Designing a minibinder for an ArsR-family regulator

The target is a DNA-binding transcriptional regulator of the ArsR family, or possibly one domain of it. The site is a mostly helical surface, combining side chains from near its N terminus with a long stretch toward its C terminus.

Target sequence: MDNNSPELDTIFLAFADSTRRAVLRRLGDGPASVSDLAAPFDMALPPFMKHIRTLENAGLITTEKVGRVRTCELNPEKYAAVEDWLKEQRQQWASRYRKLDQLLKQLKEKDK

Starting binder, 90 residues in four helices: MSEKLKKAKELLEKSIKAIEEDTSDGEPLVEEFIEAVKELNAEEAEEAIEYVRELGKKYGVPELALELFYYRLNQRLAEVIKKLEEEAEQ

The predicted pose of the binder on its target:
């Protein structure tokens, strides 16, 4: 995954909405049906299903329909891969801060 | 705790609250935070970024959402560094 991939944009879109974040939070506790996930929200099923499709398109969840029940689950491999990649990016903070500090000192010296 | 570090922590908390309350995208607060970081020493800068984890627990932020917020801060810092590199070369 690179910094400007369409996959990363899709993941950011998935997290841009509080309903989708709440769904992901609940699925962290285990699988749940679409009806169970929808229950806390005051919305009709079609707009709620749009949220589910957005999460599925990002690869963050998988769904399976058995009879009339659609069950959602975190996609464990994708979720872990995205988390690991983001944690690697987070670890760059200290080196980037040191680079910032170095450049600020250079610019102050240049203005003397 | 220094006043500069206190300000930086307040900006991070405002950012996390805005995201969880769905009231803004938080971009202006990220910009303000990065400007505040310029005034911190290394220990303070590390403490400020580690505070994001505490905020995640406080506001119940999903782990992946918290990591995406970290990523946004890091990318903005990288952008600022790139601009400063261009200025230093002129």
């Amino acid at each position: 995954m690179d910094n400007n991939s369409p996959e990363l944009d899709t993941i950011f879109l998935a997290f841009a909405d509080s309903t989708r974040r709440a769904v992901l939070r609940r699925l962290g506790d285990g699988p749940a049906s679409v009806s169970d996930l929808a229950a806390p929200f005051d919305m009709a099923l079609p707009p709620f299903m749009k949220h589910i499709r957005t999460l599925e398109n990002a690869g963050l969840i998988t769904t399976e329909k058995v009879g009339r029940v659609r069950t959602c689950e975190l996609n464990p491999e994708k979720y872990a891969a995205v988390e690991d990649w983001l944690k690697e990016q987070r670890q760059q903070w200290a080196s980037r801060y040191r680079k910032l500090d170095q450049l600020l000192k250079q610019l102050k010296e240049k203005d003397k | 705790m220094s006043e500069k570090l206190k300000k930086a922590k307040e900006l991070l908390e405002k950012s996390i609250k805005a995201i969880e309350e769905d009231t803004s995208d938080g971009e202006p607060l990220v910009e303000e935070f990065i400007e505040a970081v310029k005034e911190l020493n290394a220990e303070e800068a590390e403490e400020a970024i580690e505070y994001v984890r505490e905020l995640g627990k406080k506001y119940g932020v999903p782990e992946l959402a918290l990591e995406l917020f970290y990523y946004r801060l890091n990318q903005r810092l990288a952008e600022v560094i790139k601009k400063l590199e261009e200025e230093a070369e002129q």

All structures here are modelled, and each verdict comes from a computed assessment of the interface, not a measured affinity. Substitutions are always in the binder. Each design is compared with the parent sequence, the best one so far.

1. Q: L64, on helix 4, packs against target F15, Y79, V82 and E83. What does L64R do? A: It is predicted to strongly destabilize the complex. No reliable pose emerges, perhaps because this sequence cannot accommodate a charge in that largely nonpolar patch.

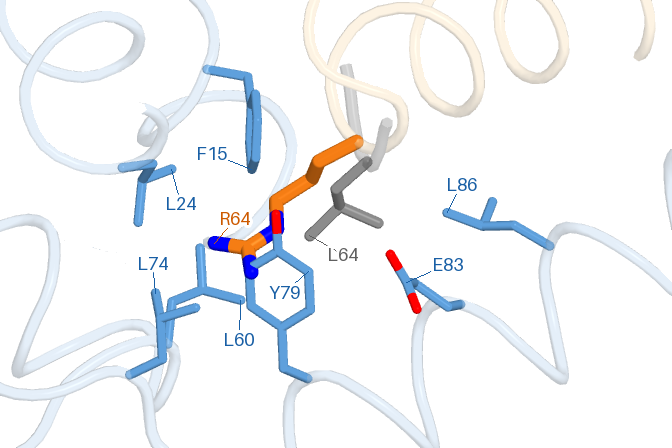
L64R near target F15, Y79 and E83, with the old side chain gray, the new one orange and target residues blue. These views use one predicted model apiece and draw its polar contacts as dashes; a bond that most other predictions lack is treated as absent in the text.

2. Q: V80, on helix 4, only grazes target L100. How does V80D fare? A: It is computed to be highly unfavorable, with no dependable pose. So little contact explains little, though aspartate may weaken the helix.

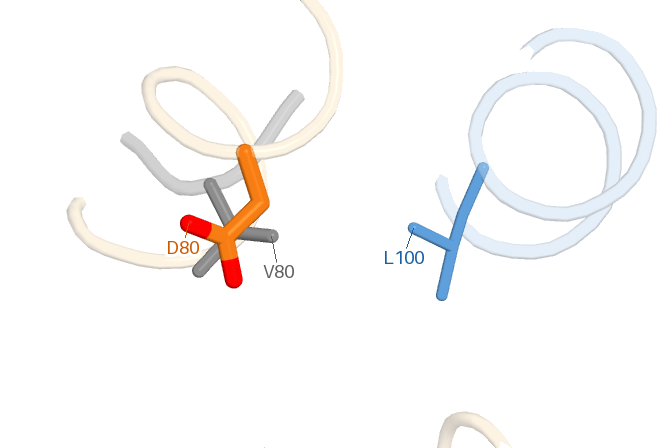
V80D beside target L100.

3. Q: On helix 4, A65 touches target F15, N74 touches W93 and hydrogen-bonds with Q89 and R96, and L84 meets L103, L104 and L107. What follows from A65P, N74Q and L84D? A: Strong destabilization is predicted, and the pose becomes uncertain. A helical proline and a charge among leucines are both plausible causes.

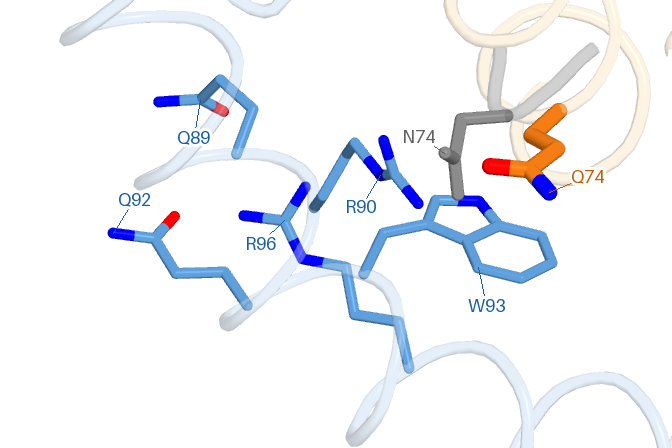
N74Q with target Q89, W93 and R96.

4. Q: Y70, on helix 4, rests against target R90. What about Y70K? A: The substitution is computed to be unfavorable. No clear pose forms; in this setting, lysine may be repelled by R90.

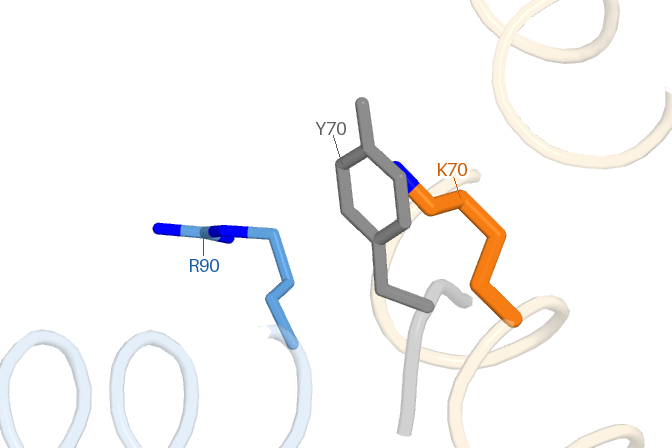
Y70K beside target R90.

5. Q: A88, late in helix 4, makes a backbone hydrogen bond to target K110. What does A88I do? A: It is computed to be about neutral and is not kept. Isoleucine retains the bond and adds packing on target L103, Q106 and L107, apparently without benefit.

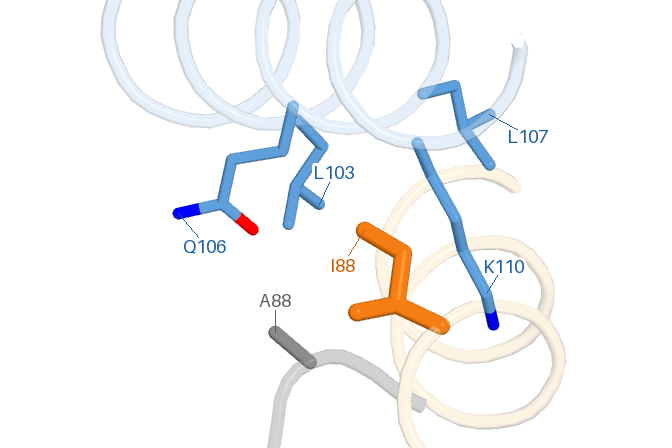
A88I with target L103, Q106, L107 and K110.

6. Q: The backbone of loop residue G60 hydrogen-bonds to target R25. How does G60S fare? A: It is predicted to stabilize the complex and joins the parent sequence. Serine makes no lasting target contact, but the pose shifts. Binder D22 gains salt bridges to target R21 and R25, and binder I19 packs on R21, while binder V37 and K38 lose their packing. A less flexible loop may favor this arrangement.

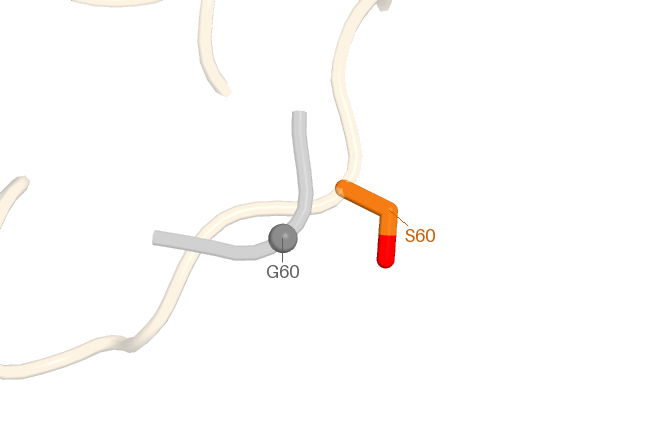
G60S, with no target residue close enough to draw.

7. Q: Q75, on helix 4, brushes target N3 and S5. What does Q75N do? A: The computed effect is highly unfavorable. Asparagine instead grazes target R96, and the binder shifts, losing both D22 salt bridges despite new contacts elsewhere. The shorter amide may not support the previous pose.

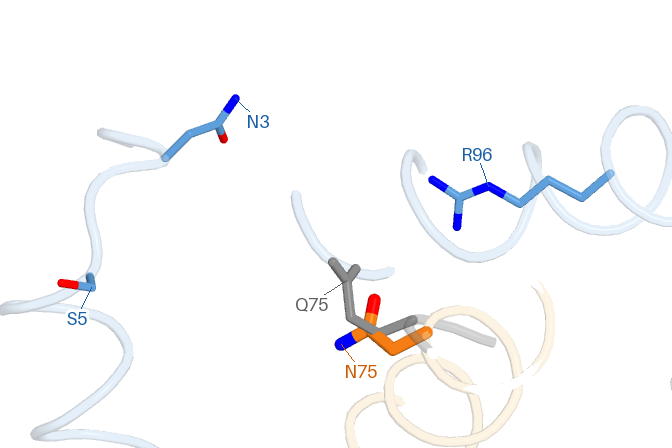
Q75N with target N3, S5 and R96.

8. Q: Loop residue S24 grazes target S18, L73 on helix 4 has no stable target contact, and Q75 brushes N3 and S5. What about S24G, L73F and Q75N? A: They are predicted to destabilize the complex severely, leaving no trustworthy pose. Q75N, already costly alone, may suffice to explain this.

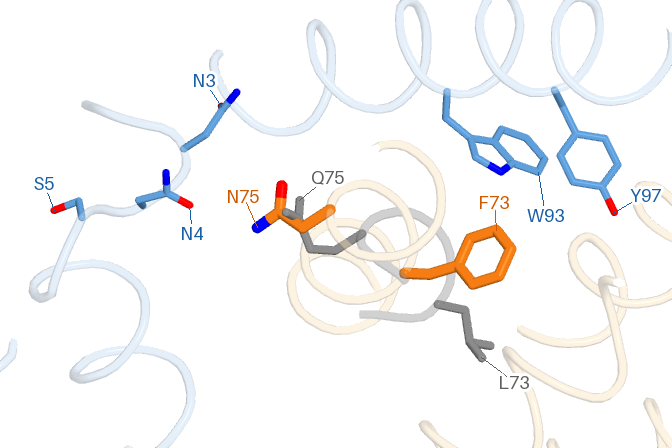
Q75N and L73F with target N3, S5, W93 and Y97.

9. Q: A42 on helix 3 touches target L100, while L64 and F69 on helix 4 touch F15 and F12, respectively. How do A42K, L64I and F69L fare? A: The set is computed to be very unfavorable, and placement is uncertain. Three nonpolar contacts change together, so no single cause stands out.

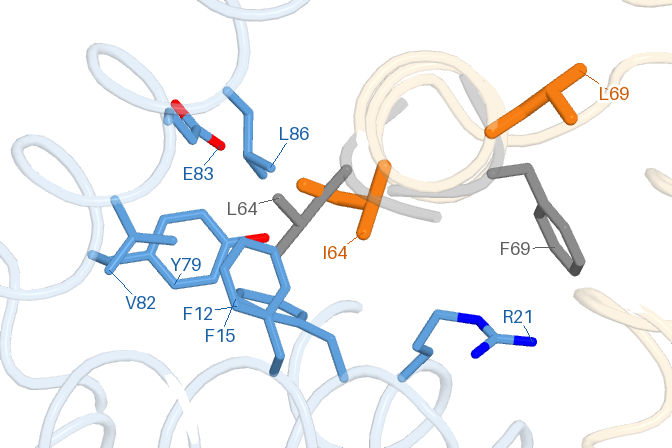
L64I and F69L near target F12 and F15.

10. Q: L64 and A65 both pack on target F15, and Y70 now lies against W93. What follows from L64R, A65M and Y70K? A: Together they are predicted to stabilize the complex, and all enter the parent sequence. R64 packs on target F15 and Y79 and forms a salt bridge with E83; M65 touches F15, and K70 touches W93. L64R and Y70K were each unfavorable alone, so the pose that came with G60S, the added methionine or both may make them acceptable.

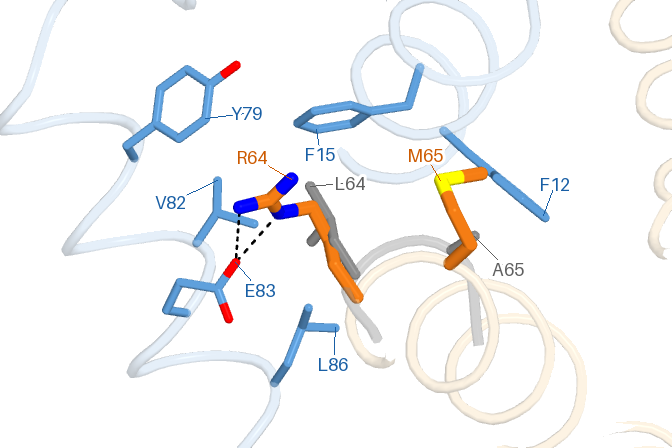
L64R and A65M with target F15, Y79 and E83.

11. Q: L77, on helix 4, lightly touches target R96, Y97 and L100. What does L77N do? A: It is computed to be unfavorable. Asparagine only grazes target W93, and a small polar group probably suits this greasy stretch less well.

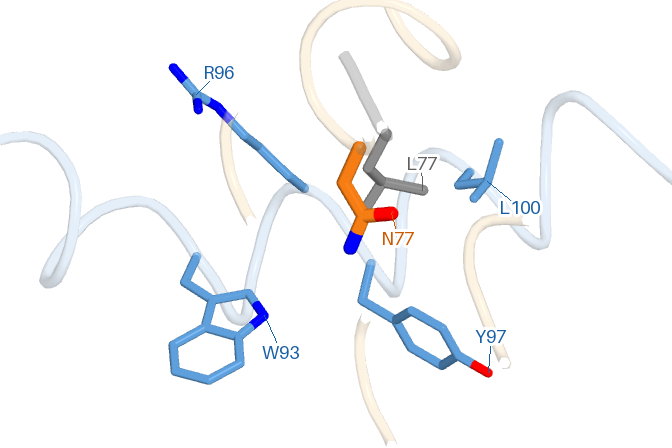
L77N with target W93, R96, Y97 and L100.

12. Q: L68, on helix 4, packs against target F12, F15 and L86. What about L68E? A: Severe destabilization is predicted, with no convincing pose. Burying a carboxylate among these hydrophobic side chains is likely costly.

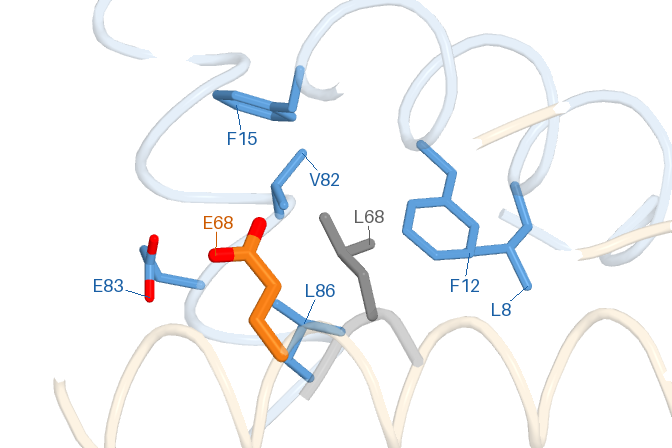
L68E with target F12, F15 and L86.

13. Q: I19 on helix 1 touches target R21, E63 on helix 4 has no persistent target contact, and L68 meets F12, F15 and L86. How do I19M, E63R and L68N fare? A: They are computed to be highly unfavorable, and no pose is well supported. Polarity at 68 is again a suspect, though not isolated here.

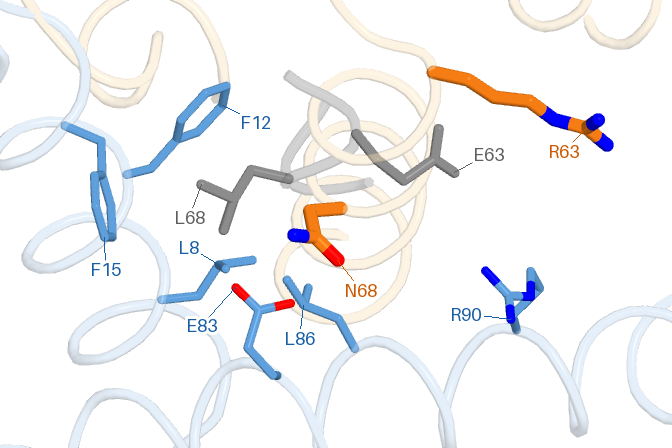
L68N and E63R with target F12, F15, L86 and R90.

14. Q: V30, on helix 2, packs against target F12, L13 and A16. What does V30L do? A: It is predicted to destabilize the complex greatly. The pose is unresolved; leucine may fit this spot less well than compact valine.

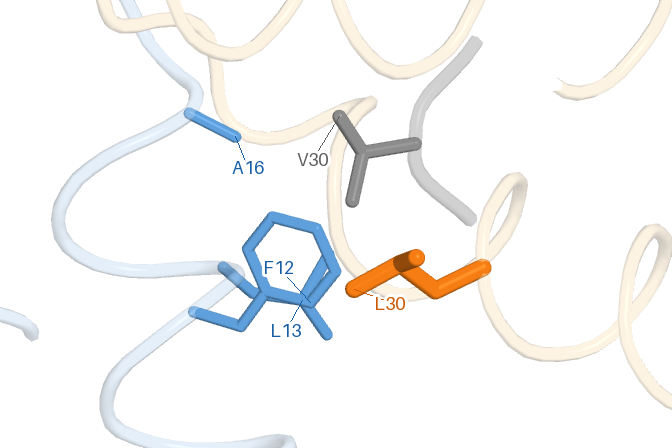
V30L with target F12, L13 and A16.

15. Q: I34, also on helix 2, packs against target D9, F12 and L13. What does I34M do? A: It is computed to be favorable and joins the parent sequence. Methionine keeps the same partners, while binder E67 gains packing on target R90 and binder L77 on Y97, and some other contacts lapse. Its flexibility may let the helices settle better.

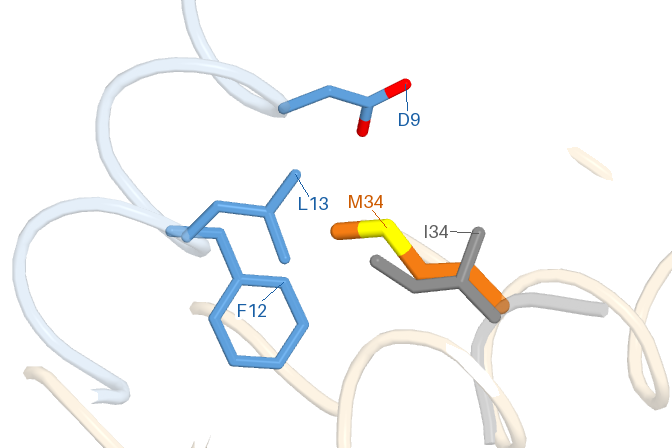
I34M with target D9, F12 and L13.

16. Q: V30 touches target F12, L13 and A16, R64 packs on F15 and Y79 and pairs with E83, and E67 on helix 4 packs on L86 and R90, also pairing with the latter. What about V30L, R64F and E67D? A: The predicted destabilization is large. L30 keeps its partners, F64 packs on target F15, V82 and L86 but lacks the salt bridge, and D67 keeps its own with less packing. The lost charge pair may matter, but V30L was also costly alone.

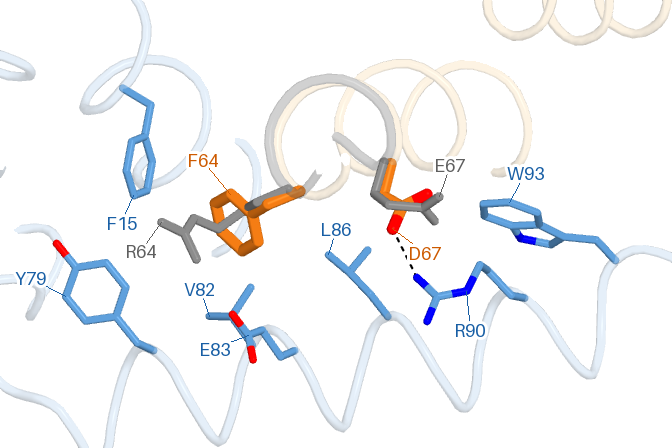
R64F and E67D with target F15, E83, L86 and R90.

17. Q: S24 grazes target S18, E67 touches L86 and pairs with R90, and F69 touches F12. How do S24G, E67Q and F69L fare? A: The combination is computed to be strongly unfavorable, without a credible pose. Losing a salt bridge, an aromatic contact or loop stiffness could each contribute.

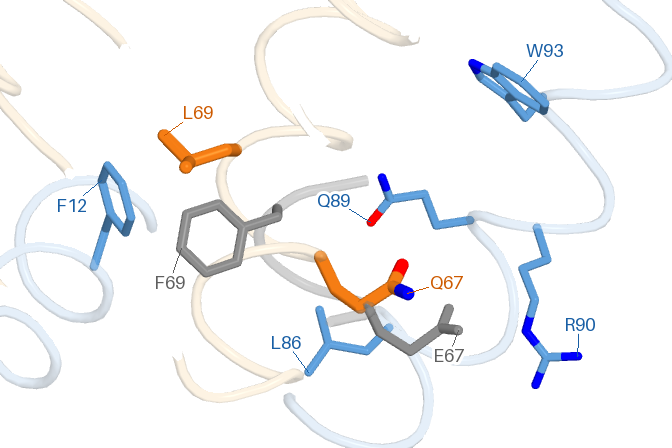
E67Q and F69L with target F12, L86 and R90.

18. Q: M65 packs on target F12 and F15, L68 on F12 and L86, and the backbone of terminal Q90 bonds to K110. What follows from M65I, L68F and Q90E? A: They are predicted to destabilize the complex. E90 keeps the bond and F68 adds target I11, F15 and V82, but I65 only grazes F15. The larger ring may not compensate for the lost methionine packing.

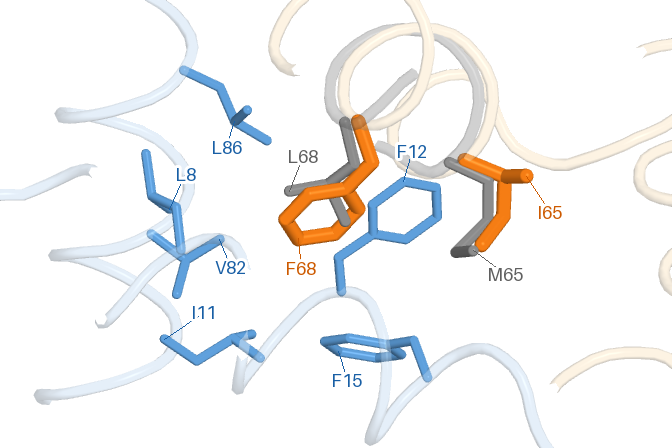
L68F and M65I with target I11, F12, F15, V82 and L86.

19. Q: E85, on helix 4, packs on target K99 and L103 and forms a salt bridge with K99. What does E85Y do? A: The result is computed to be unfavorable. Tyrosine touches only L103, and binder E87 loses its backbone bond to target K110. The missing charge pair is the likely cause.

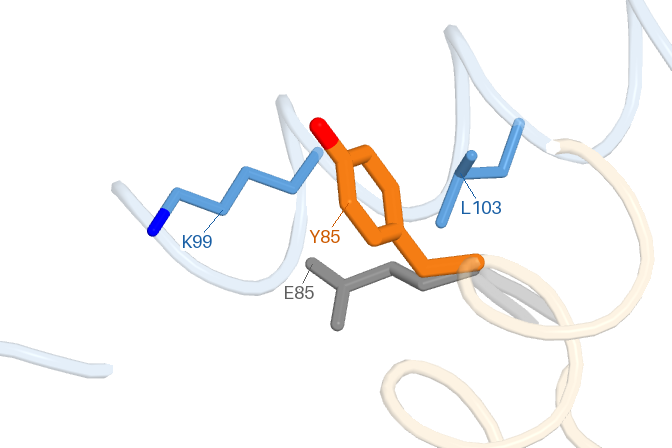
E85Y with target K99 and L103.

The best sequence is design 15, carrying I34M, G60S, L64R, A65M and Y70K. It is computed to be far more favorable than the start, with a confidently modelled interface.

Final binder: MSEKLKKAKELLEKSIKAIEEDTSDGEPLVEEFMEAVKELNAEEAEEAIEYVRELGKKYSVPERMLELFKYRLNQRLAEVIKKLEEEAEQ

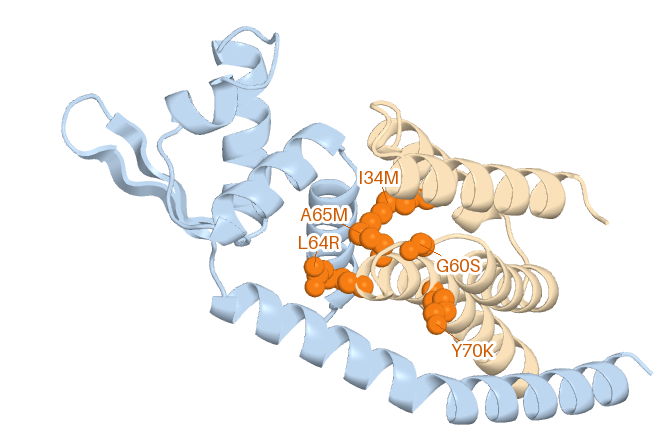
The final complex, with the target pale blue, the binder pale orange and the substituted side chains as orange spheres.

The predictions favor a binder that covers target F12, L13, F15 and L86 with well-fitted nonpolar side chains: valine at 30, methionine at 34 and leucine at 68, alongside M65 and F69, whose individual contributions are not isolated. Farther along, they favor leucine at 77, facing target Y97, while binder I81 and L84 cover target L100, L103 and L107.

Around this core, the favored model pairs binder D22 with target R21 and R25, R64 with E83, E67 with R90, and E85 with K99. It also keeps serine at 60 and glutamine at 75. R64 and K70 are favored only in combination with S60 and M65. The predictions argue against polar residues at 68 or 77, aspartate at 80, leucine at 30, asparagine at 75 and trading away the acid at 85. Extra contacts alone, as at 88, bring no computed gain.